Fitting a helical minibinder to a fowlpox lectin-like protein

A protein surface that mixes oily and charged groups poses an awkward problem. Covering hydrophobic side chains is usually favorable, but covering a neighboring carboxylate strips away its water, a cost that a new polar partner has to repay. The site considered here, on the putative C-type lectin protein FPV008/FPV253 of Fowlpox virus, is such a surface, with aliphatic, aromatic and acidic residues sharing its strands and loops.

The target sequence is: MPILLKKQVSEVSCYAITVLGILCLILFTILVVVTCKWYYAFPYFSKVCPDEWIGYNSKCYYFTINETNWNDSKKLCDVMDSSLIRFDNIETLNFVSRYGKGSYWIDINQNRKIPGINFSLYYEQGVNDICLLFDTSNIIEMSCIFHERTICVKEDRYTHWYTEYMR

The starting design, a helical minibinder of 86 residues, is: PSEEERRRLREEARELAPRLRARLAELRDLIPAEEDYIPWLERKIEEEGGGTPETRRELEYHKPLLARARRKFADNQAQLAAAEAV

This is the structural model for those sequences.
């Protein structure tokens, strides 16, 4: 009787220890994953834009000094996890007019319009080697082969964090 | 005026000059092509009593293009001369 009871208690204890060990590993793994996601979600930035980028209206802007063709300008922005500038509103256009010096390659939104500004685009961008250029305060159609400056744009770190984790 | 600053300027010029020569080569091909095409468009418009809307739009695109190509050529030429003088 005592030997049999001791054996049953030992088997139950071994099974219980094994189950608890597996549960502890699962909970620890879950805790690590949740903690890592929460830690990377929490804003720890002293700056919302990288060095040499200019912050404006929840976005970061990088104005290049060097000139490139339109395709290389687009690739340059892609490498920096950003995009070639689009003028979606008059406020962005006025900002660039104040800060920019010279001419810049631009991209355009799908509707090919800037709210508050009337202009006519005759050609599809990137078709027949025709691209859009911001020159001083005008948008003009121009050959993609010319070398012009680039403006790269991305969300600032706070806005990116907010949209990813807070909605 | 430091020797370090002069060395840095020479390095920058050595990197810039090949890029400027490539740009000038592209413009040397483009400019004569446009200089031939624009008068042909102008004659076509004149011969056709004002031409088609498409032909007039082509002329309105290519004239500013040639003007910009000439400005870029002159600017790049001046930049190359400055880079080679360093």

All structures and binding effects here are computed, not measured. Each mutant is made from the best design so far, called the template, and is compared with it.

1. Arg23 to Glu in the binder's first helix is paired with Pro64 to Ala in its second. Arg23 hydrogen bonds to the target's His147 and the backbone of its Glu67, while Pro64 only grazes target Met142. Predicted affinity is higher, and this mutant becomes the template. The binder shifts: Glu23 lies against target Phe146 and bonds to the His147 backbone, Ala64 meets target Asn138, and binder Arg19 now engages His147 too. Losing a proline probably steadies the helix, though neither change is tested alone.

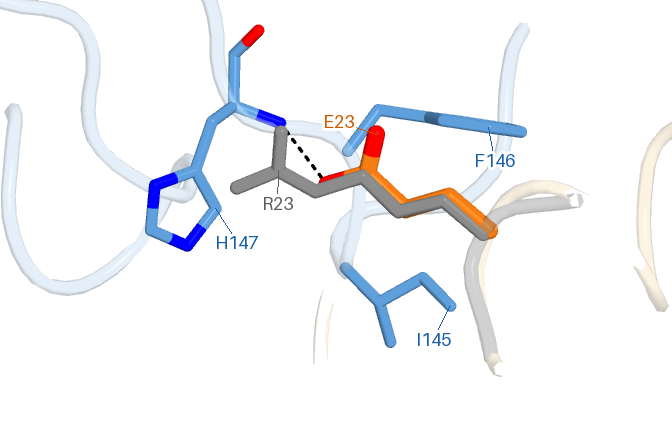
Arg23 to Glu near target Ile145, Phe146 and His147, with the old binder laid onto the new pose, the old side chain gray, the new one orange and target residues blue. Here and below, any dashes link polar atoms that lie close in one sampled model; the text goes by what most predictions agree on, which may be fewer bonds.

2. Arg57 to Thr and Leu65 to Glu alter the second helix, where Arg57 touches target Asn118 and Leu65 rests on target Met142. The pair is expected to hurt badly, and the template stays. The binder finds no reliable placement, so there are no new contacts to read. One plausible cause is a carboxylate set against a hydrophobic patch with acidic neighbors, but the threonine may contribute.

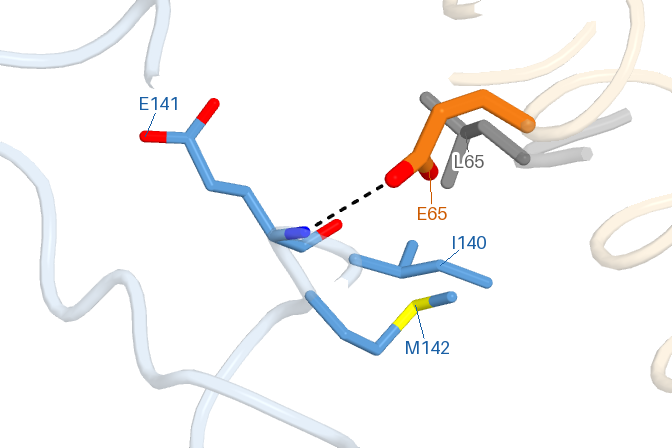
Leu65 to Glu beside target Ile140, Glu141 and Met142.

3. Arg68 to Tyr changes a second-helix residue that hydrogen bonds to target Ser103, forms a salt bridge with Glu148 and lies across Leu133, Asp135 and Ile140. Predicted affinity is slightly higher, and the tyrosine is carried forward. Its ring keeps those target neighbors and adds Met142, and it hydrogen bonds to Glu148. A broad ring with a polar tip seems to suit this mixed patch. Binder Glu26 and Tyr61 lose some contacts, which may limit the gain.

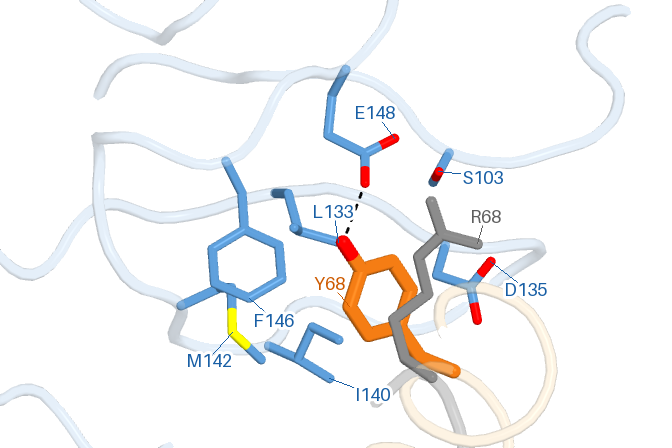
Arg68 to Tyr among target Ser103, Leu133, Asp135, Ile140, Met142 and Glu148.

4. Tyr61 to Arg and Tyr68 to Arg replace both tyrosines of the second helix. Tyr61 touches target Ile140 and bonds to the Glu141 backbone, while Tyr68 covers the mixed patch. Predicted affinity is far lower, so neither change is kept. Arg61 moves to target Phe119, and Arg68 restores the Glu148 salt bridge but leaves Leu133, Asp135 and Met142. Poorer coverage of the target's strands is the likely cost.

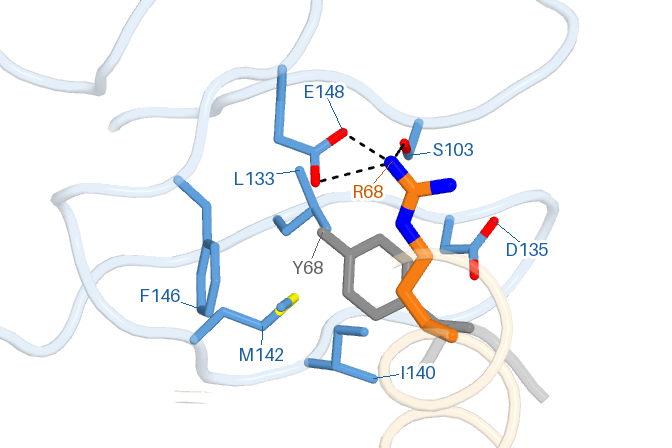
Tyr68 to Arg with target Ser103, Leu133, Asp135, Ile140, Met142 and Glu148.

5. Glu26 to Val, in the first helix, comes with Arg57 to Ala. Glu26 sits against target Phe146, and Arg57 against target Asn118. Together they are expected to help a little, and both enter the template. Val26 still touches Phe146, while Ala57 only brushes the target's Asn118 and Phe119. Valine may be a better neighbor for a phenyl ring than a charged glutamate, and alanine favors helices, so either could account for the gain.

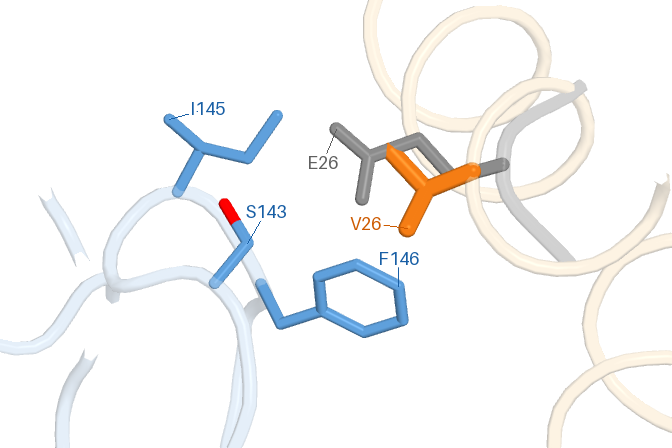
Glu26 to Val near target Ser143, Ile145 and Phe146.

6. Thr52 to Ser removes a methyl group from a binder loop residue with no lasting target contact. Predicted affinity is about the same, and the template stands. Serine also stays clear of the target. Elsewhere, binder Tyr61 reaches target Ile117 and binder Arg19 loses its hydrogen bond to target His147, with no evident net effect.

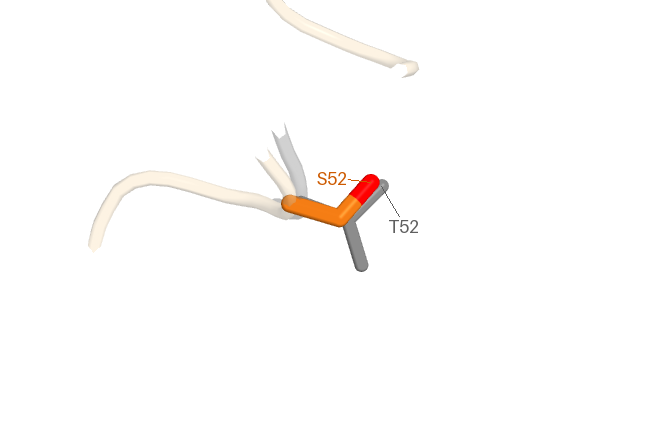
Thr52 to Ser, with no target residue close enough to draw.

7. Tyr61 to Arg now appears alone. In this template, the tyrosine lies against target Tyr122 and Ile140 and bonds to the Glu141 backbone. The change is expected to hurt and is dropped. Arginine touches target Ile117 and hydrogen bonds to Tyr122 and the Gly116 backbone, leaving Ile140 and Glu141. These new links from a flexible side chain apparently cannot replace a ring seated on the strand.

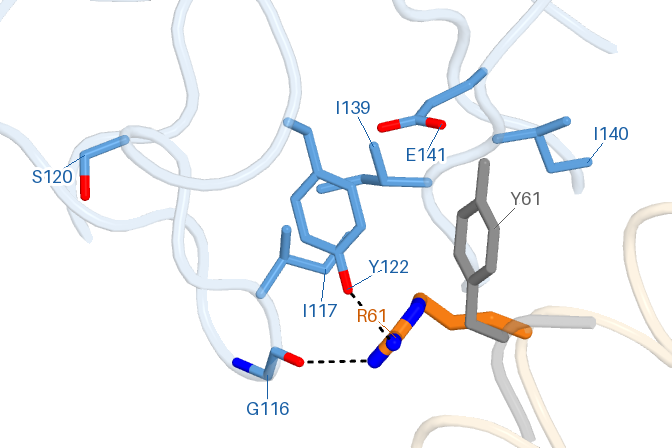
Tyr61 to Arg among target Gly116, Ile117, Tyr122, Ile140 and Glu141.

8. Glu23 to Phe is combined with Tyr68 to Gln. Glu23 contacts target Phe146 and the His147 backbone, and Tyr68 spans the patch around target Ile140 and Glu148. Predicted affinity is much lower, and the template is unchanged. The modelled complex is too uncertain to assign contacts. Giving up a hydrogen bond at one position and a well-covered ring at the other could explain this, but their shares are unknown.

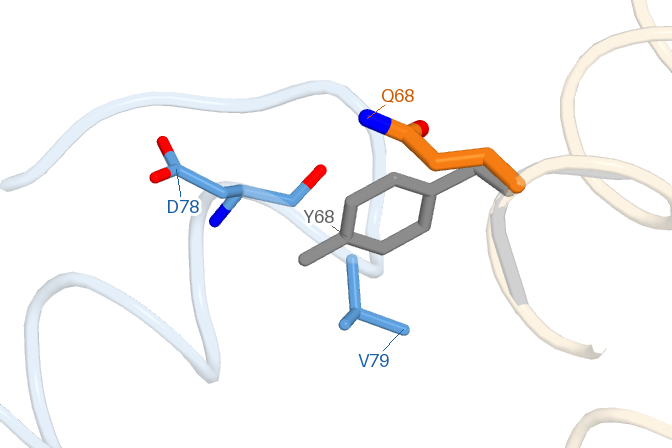
Tyr68 to Gln, with the old binder laid onto the new pose and target Asp78 and Val79 drawn.

9. Ile38 to Leu alters a first-helix residue that makes no regular contact with the target. The prediction hardly moves, and isoleucine stays. Leucine is likewise off the interface, which probably explains why so mild a swap is tolerated. New contacts from binder Leu30 to target Met142, and from the binder's Glu58 backbone to target Tyr122, bring no clear benefit.

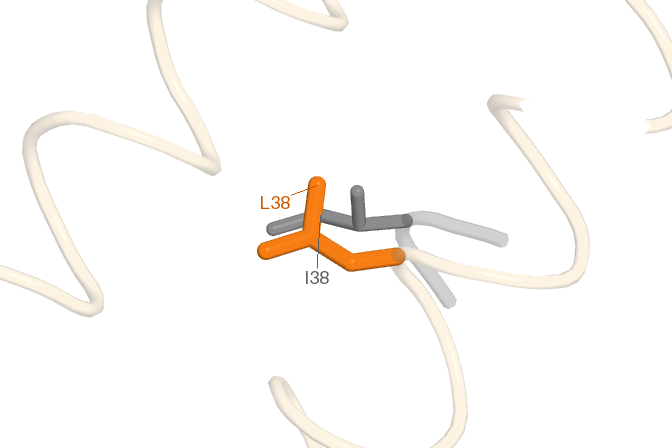
Ile38 to Leu, with no target residue near enough to show.

10. Glu23 to Arg and Tyr61 to Arg affect both helices. Glu23 meets target Phe146 and His147, while Tyr61 meets target Tyr122, Ile140 and Glu141. The combination is expected to hurt greatly and is set aside. Arg23 engages the target loop from Ile145 to His147, but binder Arg19 loses its hold there, and Arg61 only skims target Asn118 and Ile139. Since Arg61 alone costs less, Arg23 probably adds to the damage, perhaps by competing with Arg19.

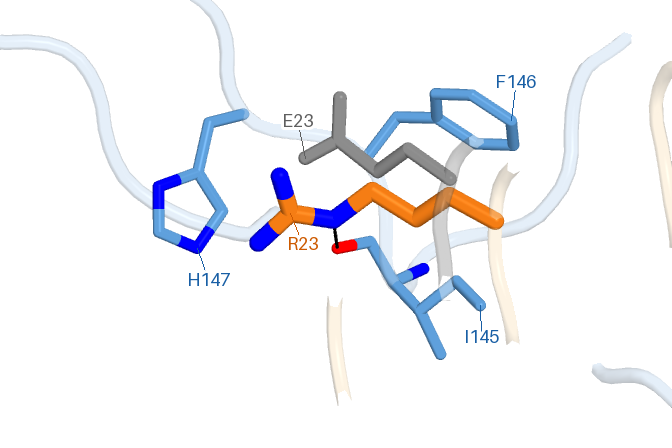
Glu23 to Arg beside target Ile145, Phe146 and His147.

11. Tyr61 to Trp enlarges the ring that touches target Tyr122 and Ile140 and bonds to the Glu141 backbone. Predicted affinity is lower, so tyrosine remains. Tryptophan contacts the target's Ser120, Tyr122, Ile140 and Glu141, but its hydrogen bonds go to the backbones of Ser120 and Ile139. The contacts alone do not explain the loss, although the bulkier ring may fit less comfortably.

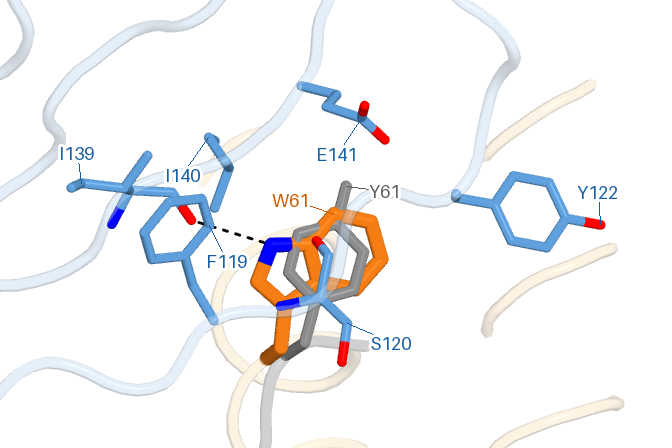
Tyr61 to Trp among target Ser120, Tyr122, Ile139, Ile140 and Glu141.

12. Glu23 to Asn and Tyr61 to His shorten the side chains facing target Phe146 and Ile140, respectively. Predicted affinity is essentially unchanged, and neither is adopted. Asn23 keeps the contact with Phe146 and the bond to the target's His147 backbone, and adds a bond to that histidine's side chain. His61 touches target Tyr122 and hydrogen bonds to Glu141. Each seems to preserve much of the old role, though a gain at one position could mask a loss at the other.

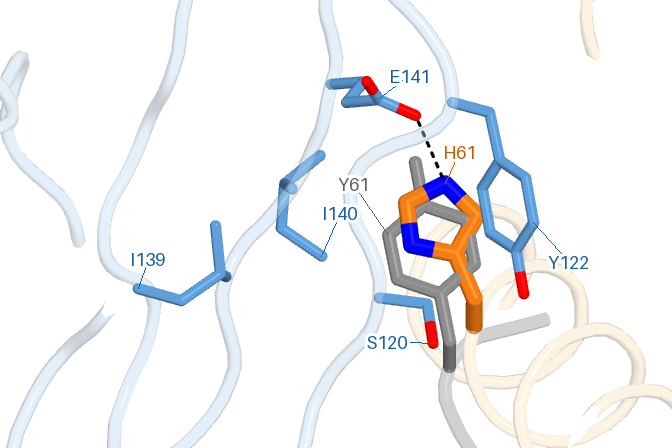
Tyr61 to His near target Tyr122, Ile140 and Glu141.

13. Pro53 to Asn changes the start of the second helix, where the proline has no persistent target partner. The expected effect is neutral, and the template is retained. Asparagine finds no partner either, although binder Val26 and Leu30 pick up contacts elsewhere. Proline is easily accommodated at the beginning of a helix, so there may be little strain to relieve.

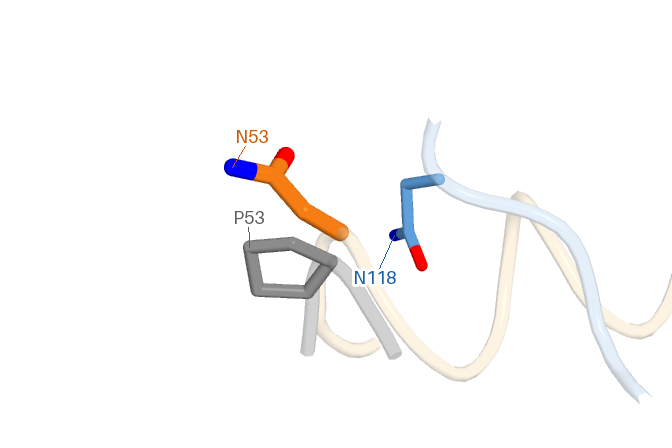
Pro53 to Asn, with target Asn118.

14. Leu65 to Arg puts a positive charge where leucine now rests on target Ile140. Predicted affinity holds about level, and leucine is kept. Arginine maintains the Ile140 contact and bonds to the target's Glu141 backbone, while binder Lys72 loses its salt bridge to target Glu67. Arginine's long hydrocarbon stem can probably stand in for leucine, which the shorter, negative glutamate of mutant 2 may be unable to do.

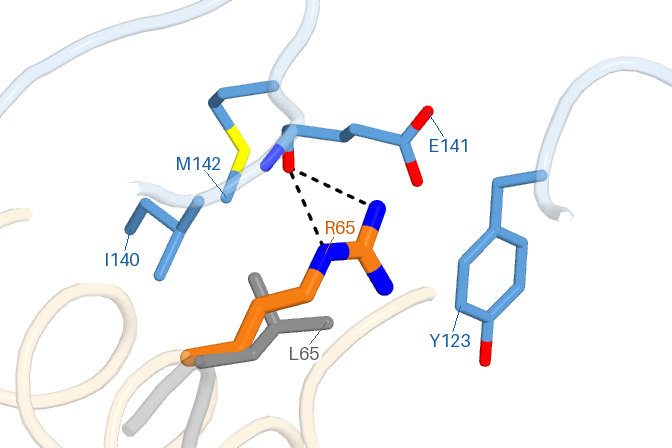
Leu65 to Arg beside target Tyr123, Ile140, Glu141 and Met142.

15. Tyr68 to Arg is paired with Asn76 to Leu. Tyr68 covers the mixed patch, whereas Asn76, farther along the helix, has no settled target contact. Predicted affinity is far lower, and both changes are discarded. Arg68 forms salt bridges with target Asp135 and Glu148 but leaves Ile140 and Met142, and Leu76 scarcely reaches target Phe146. Binder Glu23, Ala64 and Lys72 also lose contacts. Arginine and tyrosine differ only slightly in mutant 3, so Leu76 or the altered template may account for part of this drop.

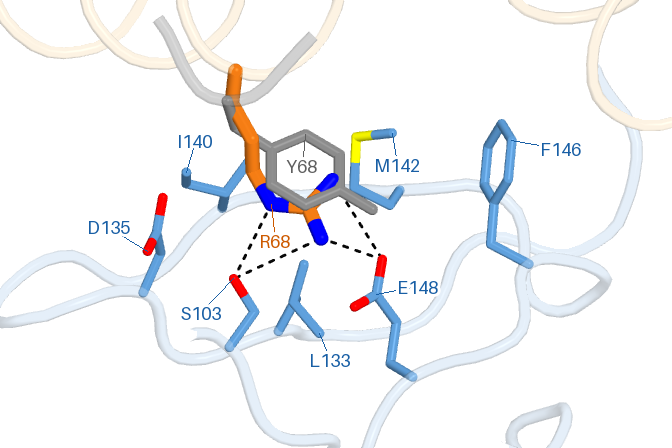
Tyr68 to Arg among target Leu133, Asp135, Ile140, Met142 and Glu148.

16. Ala57 to Ile accompanies Lys72 to Gln in the second helix. Ala57 lies at the fringe of the interface, while Lys72 forms salt bridges with target Glu67 and Glu148, touches Phe146 and bonds to the His147 backbone. The pair is expected to hurt, leaving the template as it is. Gln72 retains only the Phe146 contact, and Ile57 just grazes target Asn118. Lost charge pairing is the likeliest cause, though it is not isolated here.

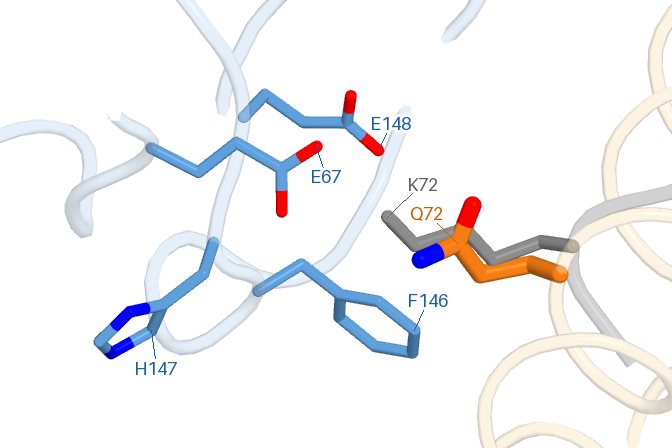
Lys72 to Gln near target Glu67, Phe146, His147 and Glu148.

The best design of the series is mutant 5, which carries Arg23 to Glu, Glu26 to Val, Arg57 to Ala, Pro64 to Ala and Arg68 to Tyr. Its predicted affinity is far higher than that of the starting design, and its interface is modelled with confidence.

Its sequence is: PSEEERRRLREEARELAPRLRAELAVLRDLIPAEEDYIPWLERKIEEEGGGTPETRAELEYHKALLAYARRKFADNQAQLAAAEAV

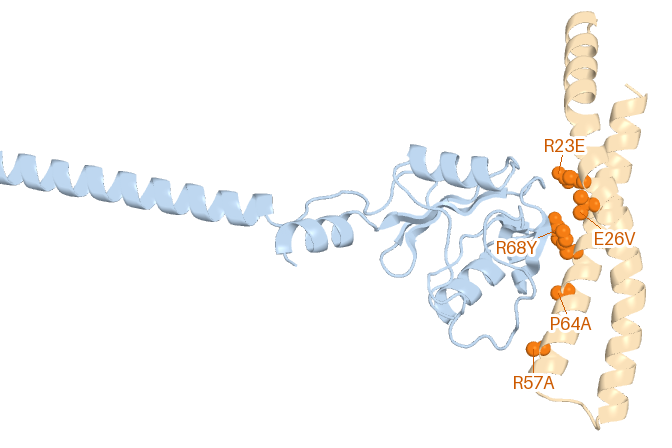
The whole final complex, with the target pale blue, the binder pale orange and side chains that differ from the start as orange spheres.

The predictions favor a binder that lays polar-tipped rings on the target's strands and sets positive charges beside its acids. On the second helix, Tyr68 covers target Leu133, Ile140 and Met142 while bonding to Glu148, and Tyr61 meets target Tyr122, Ile140 and the Glu141 backbone. Between them, a small Ala64 sits against target Asn138, and position 65 takes a side chain with a hydrocarbon stretch, leucine or arginine. Binder Arg71 pairs with target Asp135, an interaction no mutant tests, and binder Lys72 pairs with target Glu67 and Glu148.

On the first helix, the favored arrangement places Val26 and Leu27 against target Phe146, with binder Arg19 and Glu23 holding target His147. Asparagine at binder position 23 and histidine at 61 are tolerated together. The clearest things to avoid are arginine and tryptophan at 61, each predicted to hurt alone. Paired changes also argue, less directly, against arginine or phenylalanine at 23, proline at 64, glutamate at 65, and losing the ring at 68 or the charge at 72.